# Recognizing a bacterial cytochrome c with a helical minibinder

A loop tryptophan, neighbored by both acidic and basic side chains, is the landmark of this site on cytochrome c from a Myxococcales bacterium. The rest of the surface combines helical residues with loops that offer a proline ring and exposed backbone.

Target sequence: MNKSLFVALLATGCFGASPAERARAADIASLAADPSRGRDLYLEACAVCHGDLGEGASGPDLADASALDADEVVLLLMWGPRSMPSFETWPDQDLADVTSWVREGR

Starting 79-residue minibinder: GPEEITEEDRREVRELMKELRKYGKAFKAVPDPEIMDLLTYFINEANKYRGSKEKSEVLSVKELRELFEKIMRKLEEAQ

A model of the two together, with the target as the first chain:
Amino acid sequence: MNKSLFVALLATGCFGASPAERARAADIASLAADPSRGRDLYLEACAVCHGDLGEGASGPDLADASALDADEVVLLLMWGPRSMPSFETWPDQDLADVTSWVREGR
Amino acid sequence: GPEEITEEDRREVRELMKELRKYGKAFKAVPDPEIMDLLTYFINEANKYRGSKEKSEVLSVKELRELFEKIMRKLEEAQ
């Protein structure tokens, strides 16, 4: 169930993503990421809904995030599906760092 | 310039986000759609402070603080 919801939200975002958004996400995915800095950003901006360890709270758990490629997670963050806030205004390096922690650093 | 977001403004918004984090369990315990809509709106507007340069692109810190207080009042009323 959790995987299906998370993947379904990404699929919706990918359907609507512009060529510019996809190019930005690919560029971000190619950056050298700092997962320790990503953890700090996550705790500041994401944990209120997803829990300090991605275990879920008012938002879904993130257990299946490692099944997504980095650019797919970035697209989800930029788009802000359903009731999730959009992070498109964040600097590229911030998005790279938080993505690395969400996918692998937990 | 007076039209640009200051580092003090960015710090104040970051502090509001840190304070908000303290209430994660309360938000989970109160599944109120109105509260969750306000929370999402608050975080959307706070996120703009990380990338934007001009005050015209964001809600003011005062407006964000008022929104934060509104969310807290509704959370208290719902508990």

The binder's first helix lies along target residues Leu43 to Val48 and reaches Asp52 and Ala57. Its second helix follows the target loop from Ser83 to Trp90. All structures and binding effects described here are computed rather than measured. Each trial modifies the best design so far, called the reference, and is compared with it.

## 1. R14N

With R14N, predicted affinity is lower. Arg14, in the binder's first helix, rests against target Glu44, which the shorter asparagine hardly reaches. Length and positive charge probably both suit this acidic neighbor, and arginine stays.

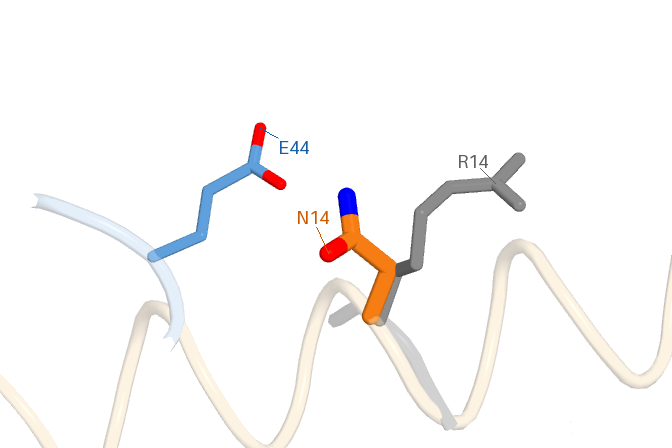
R14N beside target Glu44, with the old side chain gray, the new one orange and the target blue. These views use one predicted model apiece and draw its polar contacts as dashes; a bond that most other predictions lack is treated as absent in the text.

## 2. R21Q and K48P

The pair R21Q and K48P ranks far lower and is dropped. In the reference, binder Arg21 lies against target Leu43 and forms a salt bridge with Asp52, while binder Lys48 grazes target Thr89. The variant cannot be placed reliably on the target. Either the lost charge or a proline disturbing the second helix could be responsible.

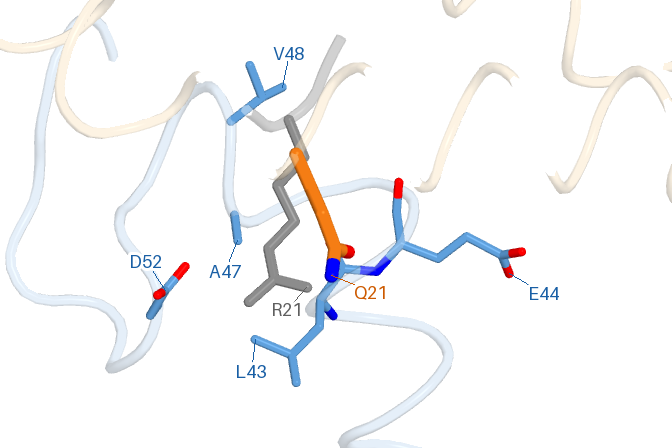
R21Q with target Leu43, Ala47 and Asp52.

## 3. T40V

T40V makes computed binding go up. Thr40, in the binder's second helix, hydrogen-bonds to the backbone of target Ser83 and touches Pro85. Valine has a similar shape without the hydroxyl and nestles against both. Nonpolar contact appears to be worth more here than the hydrogen bond, and the variant becomes the reference.

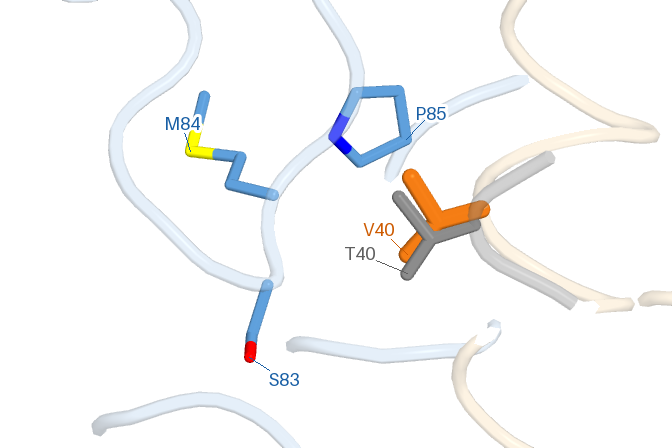
T40V with target Ser83, Met84 and Pro85.

## 4. M36H

M36H ranks lower. Met36, in the binder's second helix, leans on target Ser58. Histidine keeps that contact and adds hydrogen bonds to Ser58 and the target's Ser83 backbone. Elsewhere, packing is gained at target Met84 and Phe87 but lost between binder Asn47 and target Trp90. These contacts do not clearly explain the decline, and methionine remains.

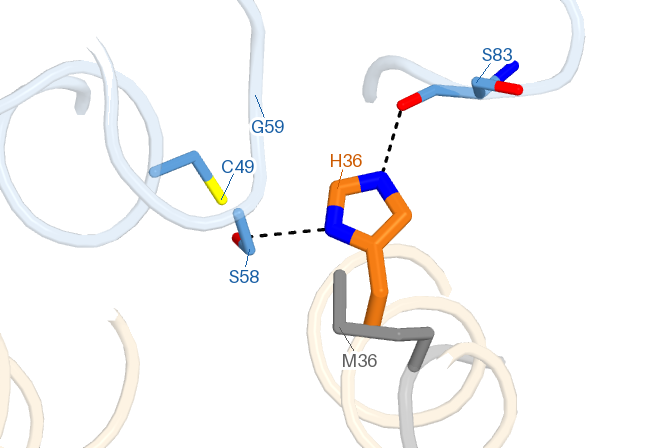
M36H with target Cys49, Ser58, Gly59 and Ser83.

## 5. L20I

Under L20I, computed binding goes down, so leucine is retained. Both isomers at this first-helix position only brush target Val48. The contacts offer no explanation, though a side chain branched at the beta carbon, as in isoleucine, is generally less comfortable in a helix.

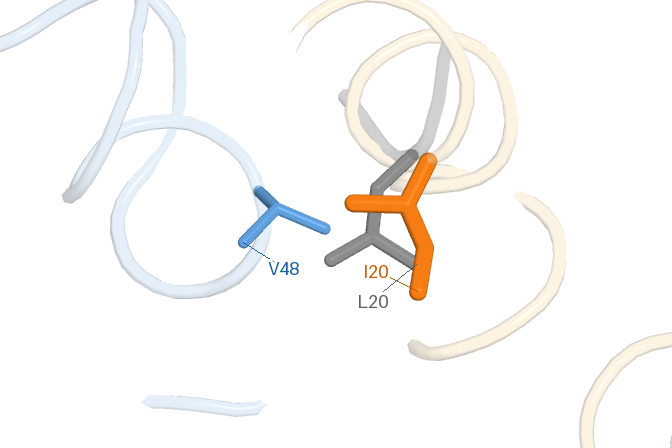
L20I beside target Val48.

## 6. L20I and I43L

Combining L20I with I43L gives lower predicted affinity, and neither is kept. Binder position 20 remains peripheral. In the second helix, leucine at 43 preserves isoleucine's contact with target Pro85 and adds Val48, but binder Asn47 loses its hydrogen bond and packing with target Trp90. Since L20I is unfavorable alone, the effect of I43L is unresolved.

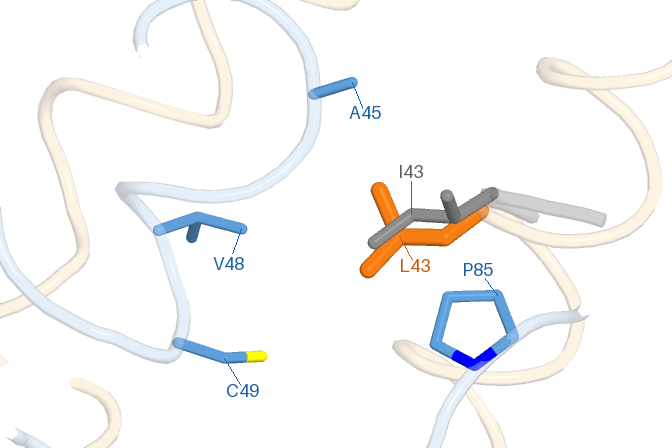
I43L with target Ala45, Val48, Cys49 and Pro85.

## 7. M17L, G24S, M36H and I43L

Together, M17L, G24S, M36H and I43L rank higher, and all enter the reference. Binder Leu17 keeps methionine's contact with target Glu44 but gives up Ala45. Where glycine scarcely met target Val48, binder Ser24 sits against it and hydrogen-bonds to the target backbone at Ala47 and Val48.

Binder position 36 trades packing at target Ser58 for a hydrogen bond to the Ser83 backbone, and binder Leu43 reaches target Val48 as well as Pro85. Closer enclosure of Val48 is a plausible cause, but no substitution can be credited individually.

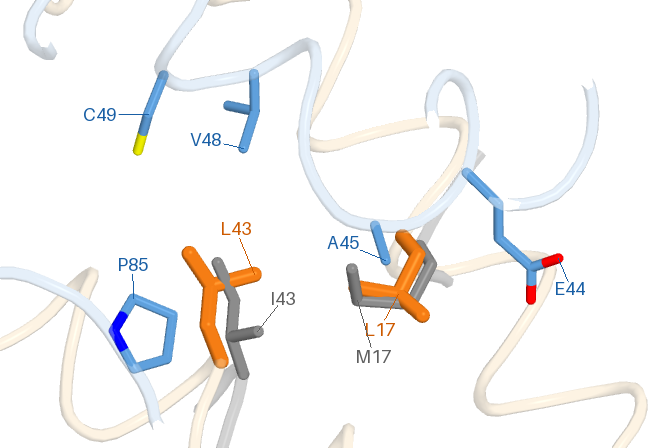
I43L and M17L with target Glu44, Ala45, Val48 and Pro85.

## 8. R11E, L20M, H36F and L43I

With R11E, L20M, H36F and L43I, computed binding goes down sharply, and the reference stands. Binder position 11 has no stable target contact before or after, and position 20 stays marginal. Binder Phe36 replaces histidine's hydrogen bond with packing against target Ser58 and Ser83. Binder Ile43 loses target Val48, although binder Leu39 now meets it. The changes at 36 and 43 are the visible suspects.

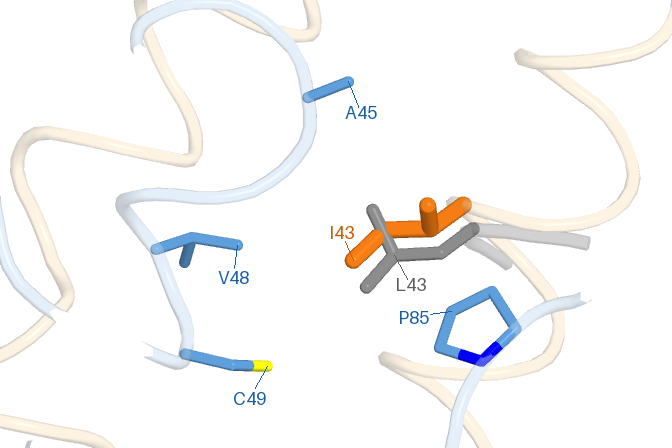
L43I with target Ala45, Val48, Cys49 and Pro85.

## 9. V40T

The reversal V40T ranks lower. Binder Thr40 regains its hydrogen bond to the target's Ser83 backbone but loses valine's contact with Pro85, and binder His36 stops bonding to Ser83. The two polar side chains may compete for that backbone. Valine, now favored in two backgrounds, stays.

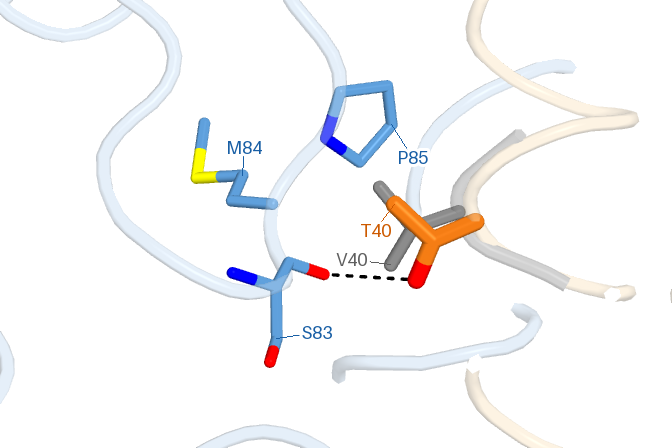
V40T with target Ser83, Met84 and Pro85.

## 10. S24G, F27I, K48T and R50M

For S24G, F27I, K48T and R50M, predicted affinity is far lower, and the set is discarded. Binder Gly24 forfeits serine's hydrogen bonds. Binder Met50 loses arginine's salt bridges to target Glu44 and Asp94 and only skims Trp90 and Pro91. Binder position 27 still meets target Val48, and position 48 still grazes target Thr89. The polar losses probably dominate, despite a new salt bridge from binder Arg14 to target Glu44.

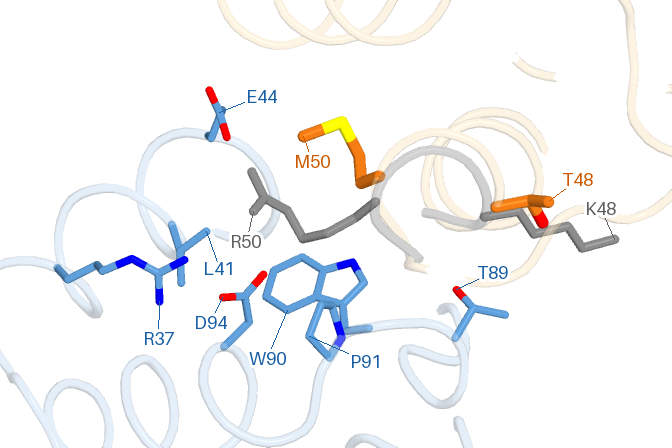
R50M and K48T with target Glu44, Thr89, Trp90 and Asp94.

## 11. V40F, L43F, N47Y and R50Q

The variant carrying V40F, L43F, N47Y and R50Q ranks far lower and is set aside. In the reference, these second-helix positions cover target Val48 and much of the loop from Pro85 to Trp90, and supply salt bridges to Glu44 and Asp94. No dependable bound arrangement emerges for the variant. Three added aromatic rings may overcrowd this face, which also loses a positive charge.

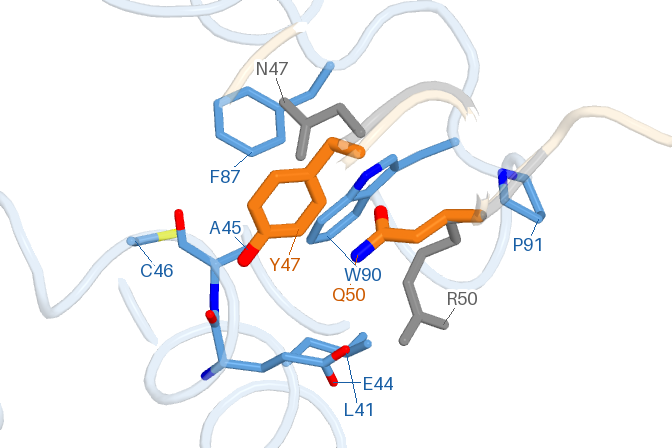
N47Y and R50Q, with the variant laid onto the earlier design's pose, near target Glu44, Phe87 and Trp90.

## 12. R50H

R50H alone sends computed binding far down. Binder Arg50 rests on target Trp90 and pairs with both Glu44 and Asp94. Histidine contacts target Trp90 and Pro91 and hydrogen-bonds to Asp94, but forms neither salt bridge. A long cation spanning both acids seems important, even with the target's positive Arg37 nearby. Arginine is kept.

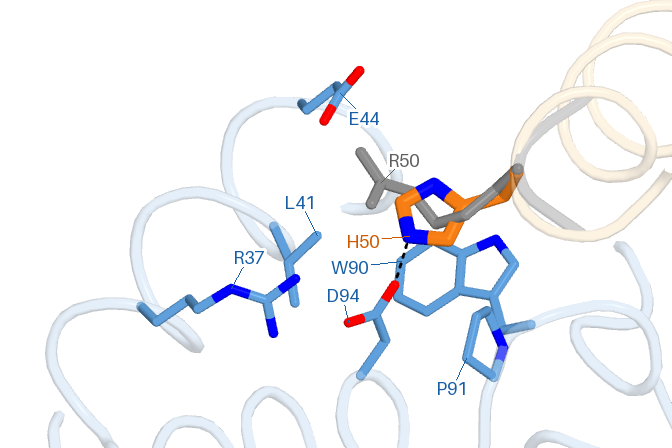
R50H with target Arg37, Glu44, Trp90 and Asp94.

## 13. L43I

With L43I by itself, predicted affinity is much lower. Binder Ile43 retains target Pro85 and gains Phe87 but loses Val48. New hydrogen bonds from binder Lys28 and His36, to the target's Gly56 backbone and Ser58 respectively, do not compensate. Leucine, which remains, branches farther from the backbone and may fit better between target Val48 and Pro85.

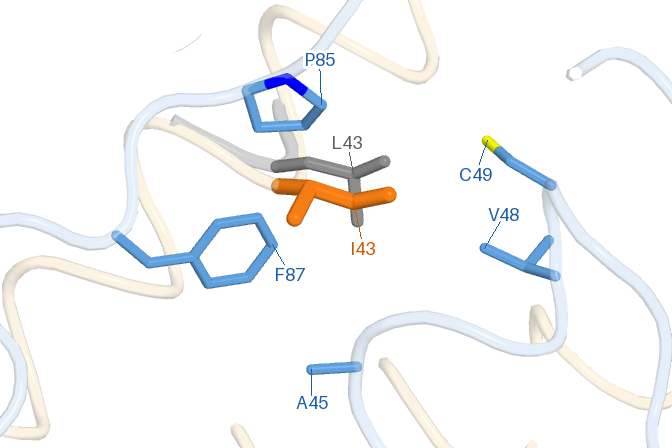
L43I with target Val48, Pro85 and Phe87.

## 14. S24T, F27L, K28R and L43A

S24T, F27L, K28R and L43A together rank far lower, and none is adopted. Binder Thr24 touches target Val48 without serine's hydrogen bonds, binder Leu27 largely withdraws from that valine, and binder Ala43 reaches only target Pro85. Binder Arg28 keeps target Ala57 and adds a bond to the Gly56 backbone, while binder Asn47 exchanges bonds to target Ser86 and Thr89 for one to Trpatchless Trp90. A looser fit around Val48 may explain the decline.

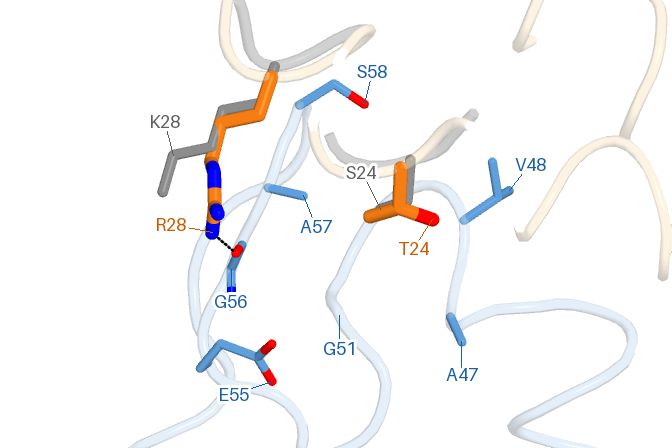
S24T and K28R with target Ala47, Val48, Gly56 and Ala57.

## 15. R21E

After R21E, computed binding goes down. Binder Glu21 still lies against target Leu43 but loses Ala47, and it places a negative charge near Asp52, arginine's former salt-bridge partner. Repulsion replacing attraction is the likely cost, and the reference is unchanged.

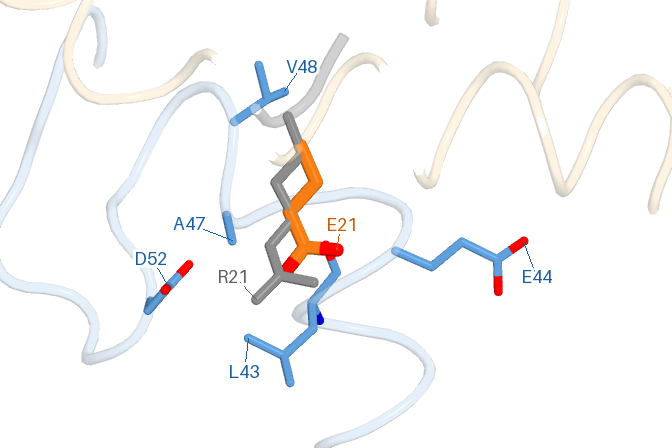
R21E with target Leu43, Ala47 and Asp52.

## 16. H36F and L43I

H36F with L43I gives lower predicted affinity and is not carried forward. Binder Phe36 again swaps a hydrogen bond for packing against target Ser58 and Ser83, and binder Ile43 again loses target Val48. The decline is milder than with L43I alone, so phenylalanine may offset part of that penalty.

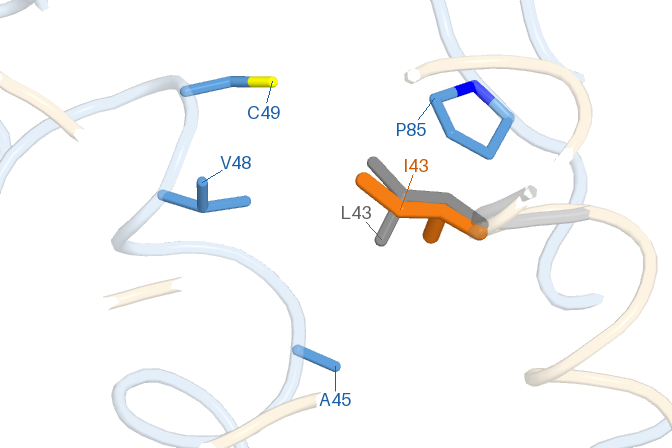
L43I with target Ala45, Val48, Cys49 and Pro85.

## 17. L17N

L17N ranks higher and joins the reference. Leucine and asparagine at this first-helix position both rest against target Glu44, so the contacts do not account for the gain. A polar amide may simply be a better neighbor for an acidic residue.

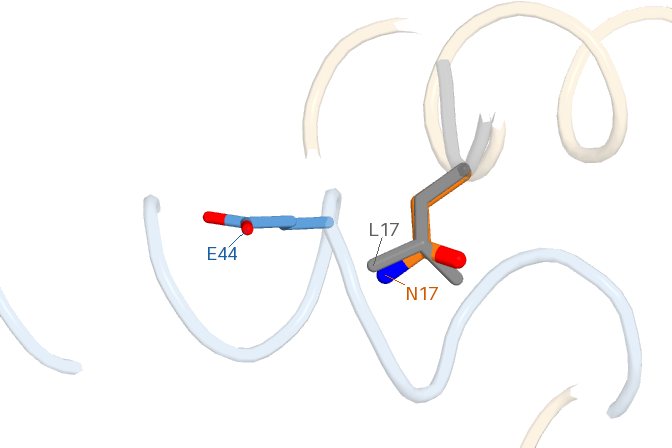
L17N beside target Glu44.

## 18. P31G and S52L

With P31G and S52L, both in binder loops, computed binding goes up, and both are kept. Neither proline nor glycine at 31 holds a lasting target contact. Binder Leu52 settles against target Thr89, where serine had no steady partner, and binder Arg50 gains contact with target Leu41. The added packing is a plausible cause, though an effect of glycine on its loop cannot be excluded.

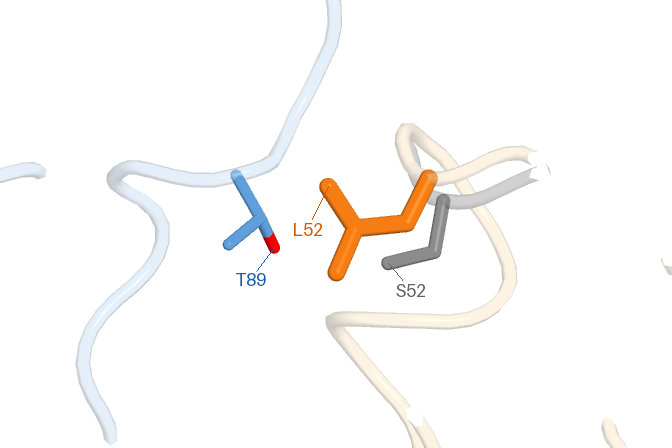
S52L beside target Thr89.

## The resulting design and the target's preferences

The design from trial 18 is the best overall and ranks far higher than the start. It carries M17N, G24S, P31G, M36H, T40V, I43L and S52L, and its interface is predicted with confidence.

Final sequence: GPEEITEEDRREVRELNKELRKYSKAFKAVGDPEIHDLLVYFLNEANKYRGLKEKSEVLSVKELRELFEKIMRKLEEAQ

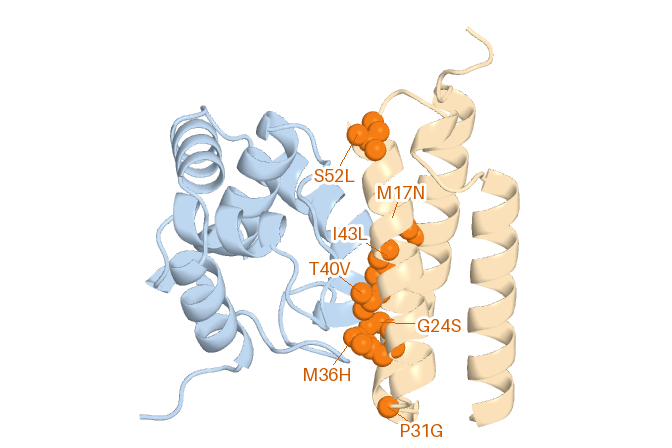
The whole final complex, with the target pale blue, the binder pale orange and side chains that differ from the start as orange spheres.

The predictions favor arginine facing the target's acids: at binder position 50 for Glu44 and Asp94, at 21 for Asp52, and at 14 for Glu44. Against target Pro85, they favor valine at binder position 40 and leucine at 43. That leucine often reaches target Val48 too, although not in the final model.

Other positions are supported by modelled contacts without being tested alone. Binder Ser24 and Phe27 cover target Val48, binder Asn44 and Asn47 hydrogen-bond to the target's Ser86 backbone, and binder Leu52 meets target Thr89. Asparagine at binder position 17 is favored over leucine and bonds to the target's Glu44 backbone in the final model. Binder His36 is retained without evidence that it helps by itself.

The predictions disfavor shortening the three arginines or removing their charge, threonine at binder position 40, and isoleucine at 20 or 43. On evidence from combined substitutions only, they also caution against proline or several added aromatic rings in the second helix, and against stripping the contacts around target Val48.